Minibinder variants against a universal stress protein from Pseudomonadota

The target is a universal stress protein from Pseudomonadota, or possibly one domain of it.

Target sequence: MYKKIMVAIDDSEMSRCALKEATLLAHAHGARLCVVHVADETLMGMHHRTFATTLNLEHARQAIRDAGRKLLDEAQQGVVNVQSETLLLEASTQRVSETIADAAKTWQADLVVAGTHGRRGLQRLILGSVAEQLVRLAPVSILLVRSH

Starting minibinder, 94 residues: SMKDEMVEFLEAKMRFIADELGIDLDDEIDEFVDLAEGIRTPGTKEKARKAGEETVRKFEEALAKTPPDSKGGMIASALIQFLKQALTAFFKAV

Here is the predicted structure of the unmutated complex.
């Protein structure tokens, strides 16, 4: 019996399916639901030393965080009949998968729900890279949700 | 070389922006990369600058068709501004 379910989302169809399944499971088990999104700031990666001193990176980082907050707020509006919260995570030095696994440990999740692929995942692959890594790293049971 | 590293960085950002906007600009980005790596003279530098500007123009055109408060619109808007700064710094350096 699950008591604390965490679901990781992005703006993909797979994530919408994952959120729907996690919400149904949380309702059926009387569990709390935590909806998480990773603001992936690793896109601002390595910079040439001279190049980096002339660039303003903070505006782009803030936009990534603001977009993630908006995604979570919209997702939570669709969560009904379940005690829920949202958590915006930031990945700057860690991978997305590591960030989710750490959050699951800290929040004491007993189940992590994710889509099989993210926004950029190729449909012909069995698993996206985040899902594949999460299965290896997560300290708890994983439910991977496919769309159809 | 330093120029090649800068071009690789610019290419990576351009491909990320195209992906955020859901558009295919691979040919335009490839052309910019080829021209930028081939800068030797003021003439070749100007050609590379125009290719970079055309790529930005196409990003801005696609952004205009994207809801401004969507995740893609918010991120792409910030990344396009970042790219413009990076292109300015690149052409100042080369």
């Amino acid at each position: 019996m699950y008591k604390k379910i965490m679901v990781a989302i992005d703006d993909s169809e797979m994530s919408r399916c994952a959120l729907k399944e996690a919400t149904l499971l949380a309702h059926a088990h009387g569990a709390r639901l935590c909806v998480v999104h990773v603001a992936d700031e690793t896109l601002m990666g390595m910079h040439h030393r001279t190049f980096a001193t002339t660039l303003n990176l903070e505006h782009a980082r803030q936009a990534i965080r603001d977009a993630g907050r908006k995604l979570l707020d919209e997702a939570q509006q669709g969560v009904v009949n379940v005690q829920s919260e949202t958590l915006l995570l930031e990945a700057s030095t860690q991978r997305v998968s590591e960030t989710i696994a750490d959050a699951a440990k800290t929040w004491q999740a007993d189940l992590v729900v994710a889509g099989t692929h993210g926004r950029r995942g190729l449909q012909r692959l069995i698993l996206g890279s985040v899902a594949e890594q999460l299965v290896r790293l997560a300290p708890v049971s994983i439910l991977l949700v496919r769309s159809h | 070389s330093m120029k090649d590293e800068m071009v690789e960085f610019l290419e990576a950002k351009m491909r990320f922006i195209a992906d955020e906007l859901g558009i295919d600009l691979d040919d335009e980005i490839d052309e910019f990369v080829d021209l930028a790596e081939g800068i030797r003279t003021p003439g070749t530098k100007e050609k590379a600058r125009k290719a970079g500007e055309e790529t930005v123009r196409k990003f801005e055109e696609a952004l205009a068709k994207t809801p401004p408060d969507s995740k893609g619109g918010m991120i792409a808007s910030a990344l396009i501004q970042f790219l413009k700064q990076a292109l300015t710094a690149f052409f100042k350096a080369v």

The site combines nonpolar target residues in helices (L43, L57, I64, A67) with a loop carrying H48, F51 and L55. Other target loops contribute the charged residues D11, R119 and R120. The binder meets this surface with its helices 1 and 4.

All structures and effects here are computed by a structure prediction model, with nothing measured in the lab. Each variant is made from the best design so far and compared with it, and every mutation is in the binder.

Variant 1. D69→L is predicted to diminish binding. Binder D69 lies in a loop and only grazes target K70. With leucine there, the model cannot place the binder confidently. An acidic group near the lysine, or a polar residue in this loop, may matter more than so light a contact suggests. D69 stays.

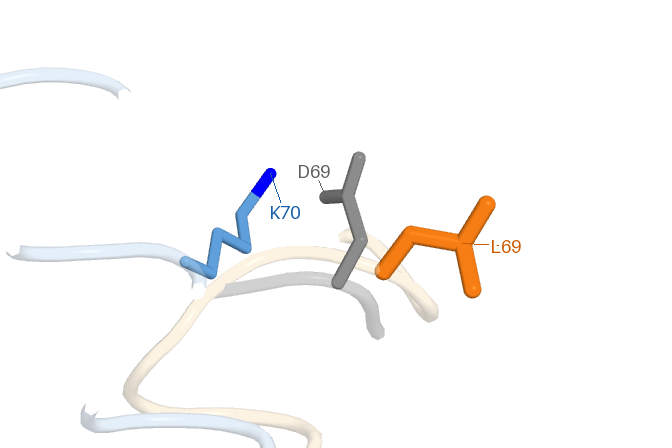
D69→L near target K70, with the old side chain in gray, the new one in orange and the target's residues in blue. Throughout, dashed lines are the polar contacts of just the one model drawn; a bond that most other predictions lack is treated as absent in the text.

Variant 2. With A86→R, the modelled interaction gets weaker. The alanine, on binder helix 4, rests against target L55, while the arginine variant yields no reliable complex. A long, charged side chain is probably hard to accommodate where a methyl group meets a nonpolar surface. The mutation is dropped.

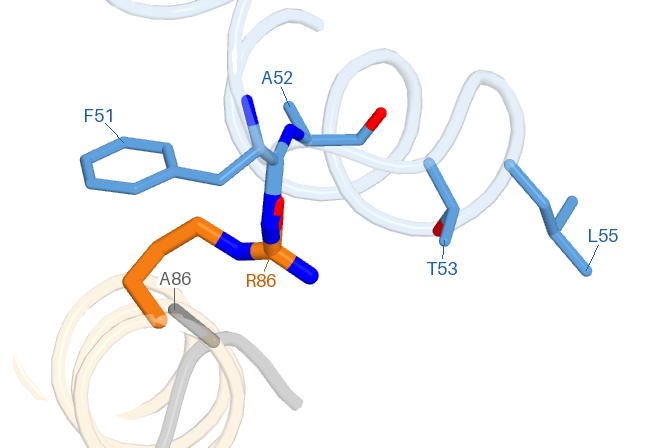
A86→R with target F51, A52, T53 and L55.

Variant 3. The E5→L variant is predicted to bind worse. E5, on binder helix 1, makes only marginal contact with target H48, and after the mutation the binding arrangement is uncertain. Leucine removes a charge from the edge of the interface, but the contacts do not explain the loss. The starting design remains the best so far.

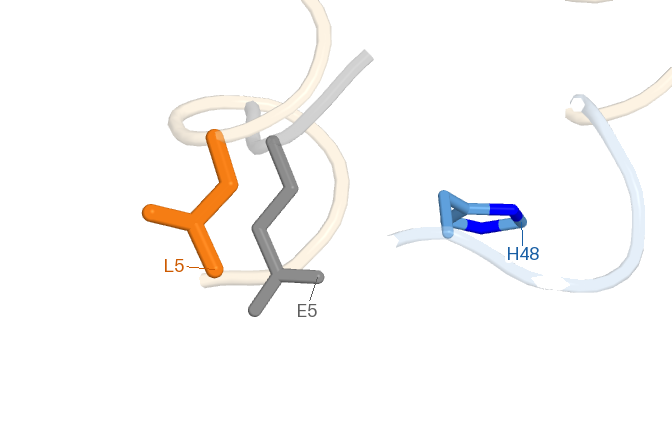
E5→L beside target H48.

Variant 4. Q85→M weakens the modelled interaction. The glutamine on helix 4 brushes target L55 and N56, and the methionine variant has no dependable placement. Methionine is similar in size but lacks the hydrogen-bonding amide, so this peripheral position may prefer a polar group. Q85 is retained.

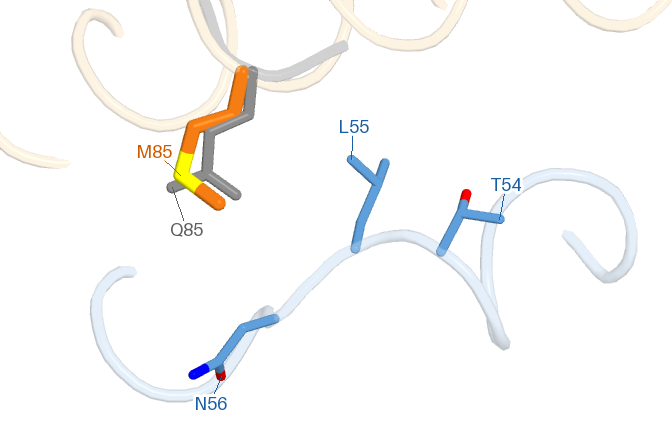
Q85→M alongside target T54, L55 and N56.

Variant 5. For A86→V, predicted binding is worse. Alanine fits against target L55, whereas valine leaves the model unsure how the chains meet. Since both arginine and valine lose ground here, charge alone cannot be the reason. Limited room would account for both, and valine's branched side chain is also less suited to a helix. The design keeps A86.

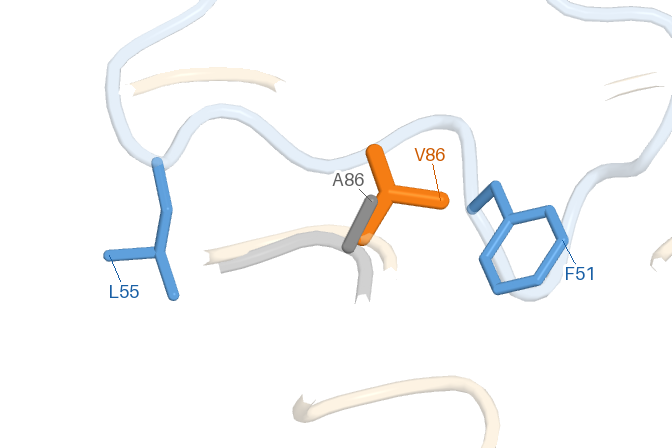
A86→V with target F51 and L55.

Variant 6. E20→D is expected to diminish binding. E20, on helix 1, forms salt bridges with target R119 and R120, and no trustworthy complex emerges with aspartate. The charge is the same but the side chain is one methylene shorter, which suggests that reach toward the arginines matters. Aspartate's lower helix propensity may contribute too. The starting design still stands.

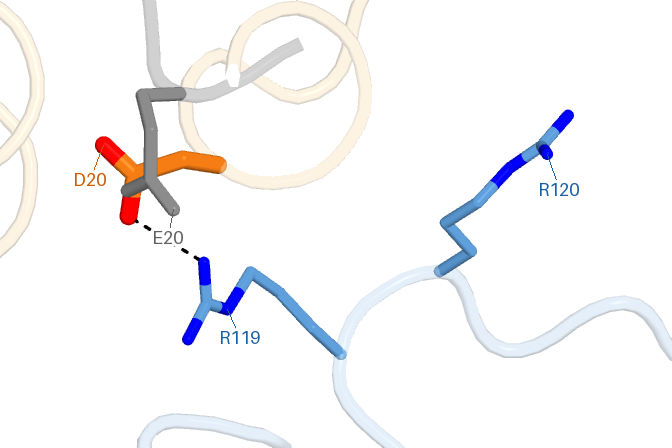
E20→D near target R119 and R120.

Variant 7. F82→L is predicted to boost binding. On helix 4, phenylalanine lies against target M44, L55 and L57. Leucine keeps the contacts with L55 and L57 and gives up M44. An aliphatic side chain appears sufficient for this pair of leucines, although the contacts alone do not show why it does better. F82→L is carried forward.

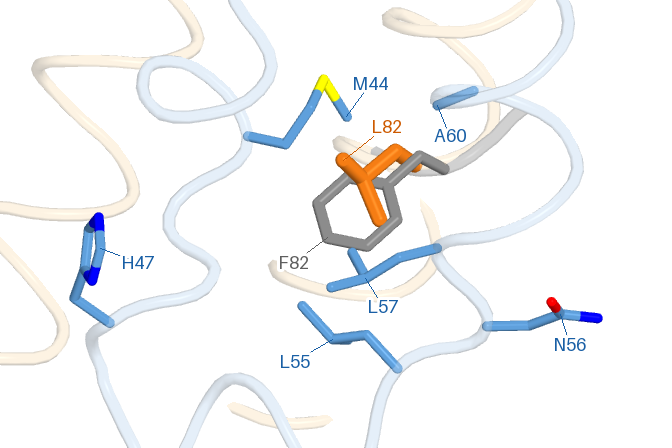
F82→L among target M44, H47, L55, N56, L57 and A60.

Variant 8. With K13→V, the modelled interaction gets much stronger. The lysine on helix 1 donates a hydrogen bond to the backbone of target L43 and leans on M44. Valine instead makes a nonpolar contact with L43.

The interface also shifts around it. Binder E8, F9 and A12 all gain contact with target M46. Binder D19 loses a backbone hydrogen bond with target R119, and binder A78 and L79 lose contact with target H59 and M44, respectively. A plausible reading is that a compact hydrophobic residue lets helix 1 settle against L43 and M46 without the cost of partly burying a charge. The best design so far now carries K13→V and F82→L.

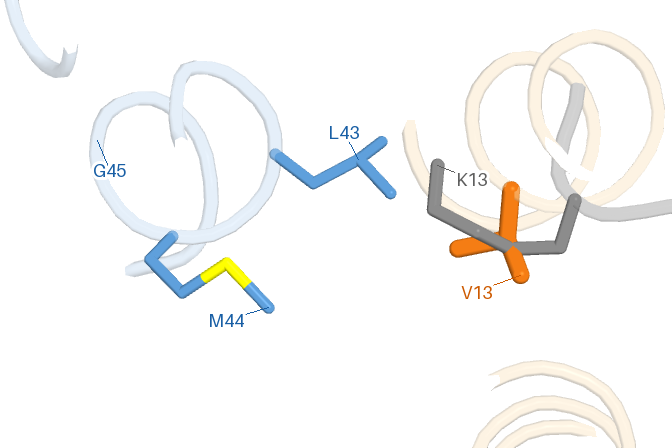
K13→V beside target L43, M44 and G45.

Variant 9. M6→V leaves predicted binding about the same. Both side chains contact target F51 from helix 1, so the smaller hydrophobic residue seems adequate. Elsewhere, binder D19 gains a salt bridge with target R119, while binder E20 comes close to the like-charged target D11. Those changes may offset each other. M6 is kept.

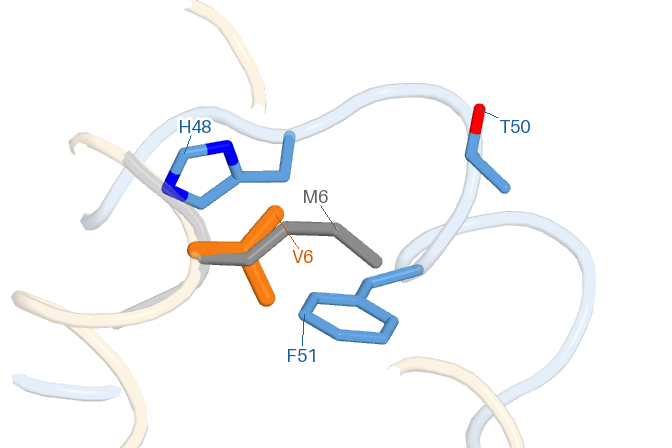
M6→V with target H48, T50 and F51.

Variant 10. After D19→S, the modelled interaction is essentially unchanged. In the best design so far, this helix 1 aspartate only skims target R119 and R120. Serine sits against R120, and binder E20 again approaches the negative charge of target D11. The charge at position 19 appears dispensable in this setting, but serine offers no advantage and is not adopted.

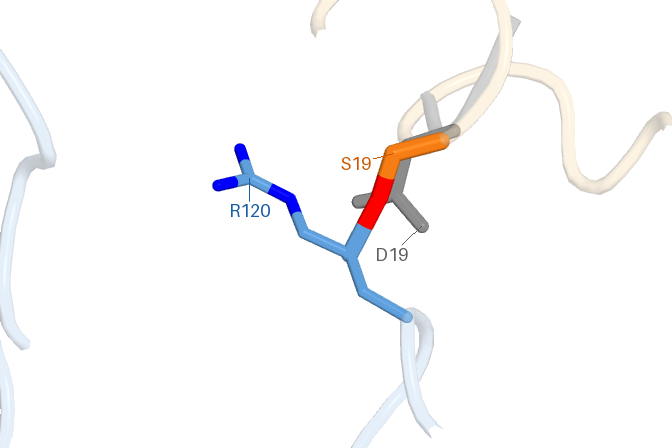
D19→S next to target R120.

Variant 11. L82→F, which restores the starting residue, is predicted to bind about equally well. Phenylalanine keeps leucine's contacts with target L55 and L57 and adds N56. Binder F16 gains contact with target I64, and binder A78 and L79 with target A60, while binder E8 loses target M46. The added contacts bring no net benefit. Leucine's earlier advantage is absent now that V13 is present, so the preference at position 82 seems to depend on the rest of the interface. L82 stays.

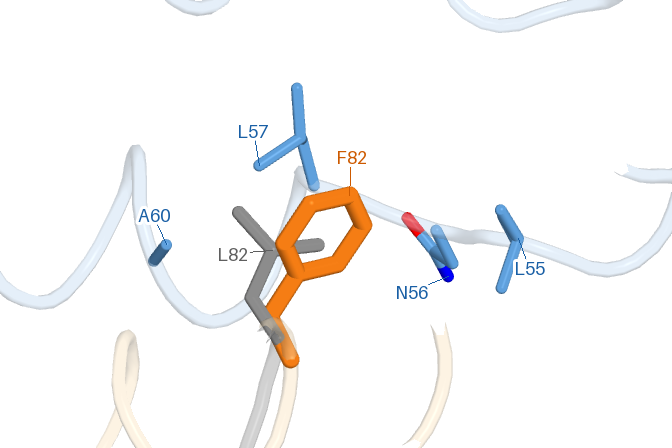
L82→F among target L55, N56, L57 and A60.

Variant 12. K71→D makes the modelled interaction weaker. The lysine, on helix 4, lies against target D11 and A67. Aspartate keeps the A67 contact but puts a negative charge close to D11. Repulsion between the two acids is the likely cost, and a new backbone hydrogen bond between binder D69 and target K70 does not make up for it. The mutation is set aside.

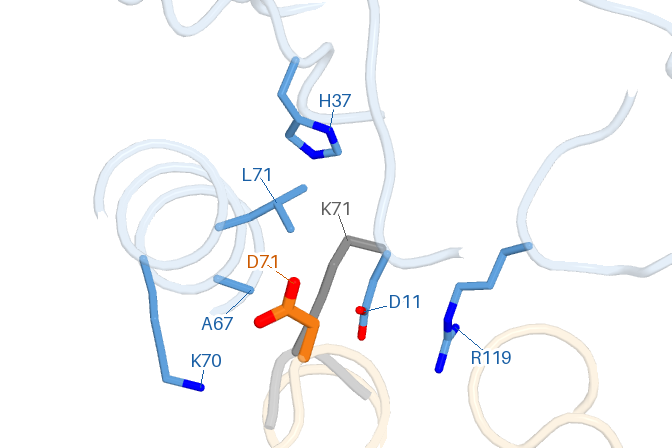
K71→D with target D11, H37, A67, K70, L71 and R119.

Variant 13. Predicted binding holds steady with L82→V. Leucine touches both L55 and L57 of the target, whereas the shorter valine keeps only L57. Binder A78 also gains contact with target A60. With V13 in place, phenylalanine, leucine and valine all perform similarly, suggesting that position 82 tolerates a range of hydrophobic sizes. The best design so far retains leucine.

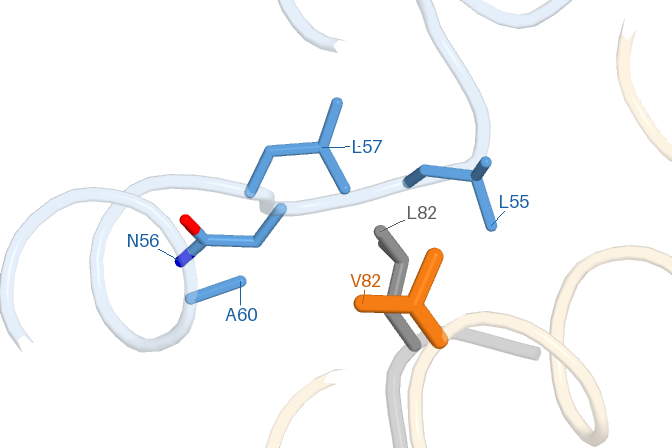
L82→V near target L55, N56, L57 and A60.

Variant 14. The K71→Y variant is predicted to bind better. Tyrosine preserves lysine's contacts with target D11 and A67, extends to target H37 and L71, and forms a hydrogen bond with H37. Binder E8 loses its contact with target M46. The ring probably covers more nonpolar surface while the hydroxyl supplies a polar partner for the histidine. Unlike aspartate, tyrosine brings no negative charge toward D11. K71→Y joins the best design so far.

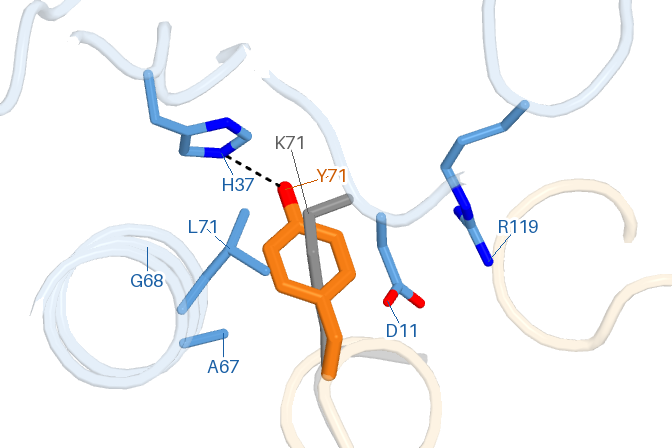
K71→Y with target D11, H37, A67, G68, L71 and R119.

Variant 15. M2→F has no appreciable effect on predicted binding. Near the start of helix 1, methionine has a glancing contact with target T50, and phenylalanine an equally light one with target R49. Neither appears to engage the target enough for the larger ring to matter. M2 remains.

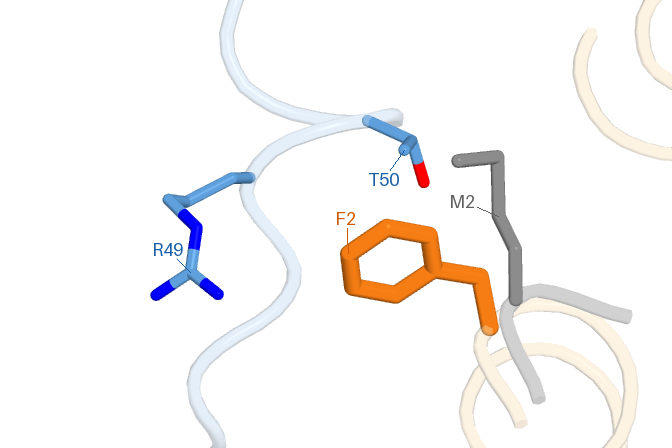
M2→F beside target R49 and T50.

Variant 16. With A18→I, the modelled interaction stays about as strong. Neither residue at this helix 1 position makes a persistent contact with the target, so the extra hydrophobic bulk presumably adds nothing to the interface. The mutation is not carried forward.

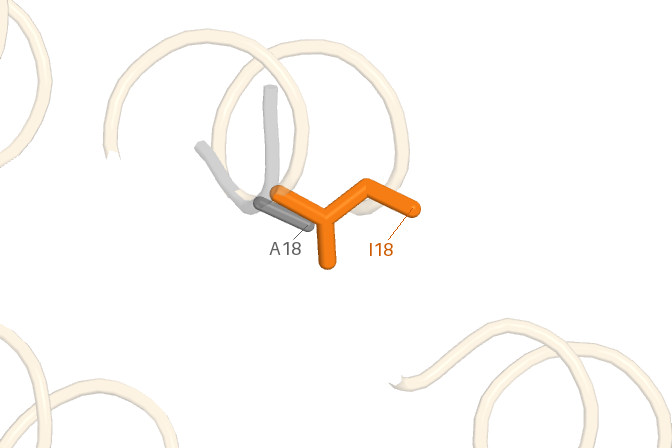
A18→I, with no target residue close enough to be drawn.

The best design overall is variant 14, which combines K13→V, K71→Y and F82→L. It is predicted to bind far better than the starting design, and its interface is modelled with confidence.

Final sequence: SMKDEMVEFLEAVMRFIADELGIDLDDEIDEFVDLAEGIRTPGTKEKARKAGEETVRKFEEALAKTPPDSYGGMIASALIQLLKQALTAFFKAV

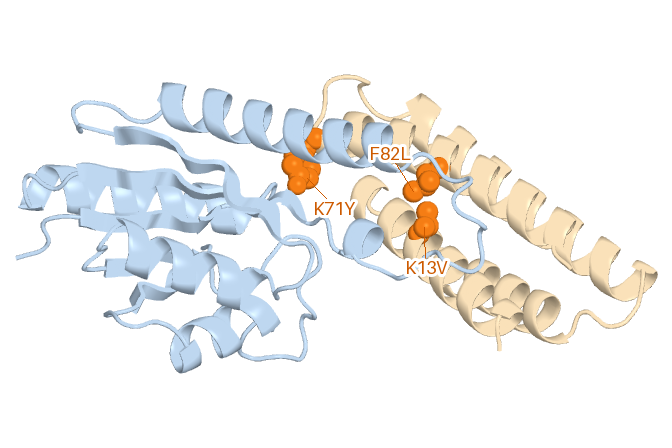
The whole final complex, with the target in pale blue, the binder in pale orange and the side chains changed by K13→V, K71→Y and F82→L as orange spheres.

Against this target, the predictions favor a largely hydrophobic face across two helices, bordered by well-placed polar groups. On binder helix 1, position 13 does much better with a compact nonpolar valine than with lysine, joining binder F16 and L79 around target L43. Binder F9 and A12 meet target M46, while binder M6, F9, L10, A86, A89 and F90 surround target F51. Most of these supporting positions are not varied, so their roles rest on the modelled structure alone.

On helix 4, the predictions favor tyrosine at position 71, where it can contact target A67 and L71 and hydrogen bond with H37. Position 86 does best as a small alanine against target L55. Position 82 accepts several hydrophobic sizes once V13 is present, and position 6 on helix 1 accepts methionine or valine. At the charged end of the site, glutamate is favored at position 20 for its salt bridge with target R119, while the mutations tried at positions 2, 18 and 19 make little difference.

The predictions argue against an acid at binder position 71 beside target D11, extra bulk at position 86 and a shorter acid at position 20. Judging from the starting design, they also disfavor replacing the binder's polar edge residues E5, D69 and Q85 with hydrophobic ones.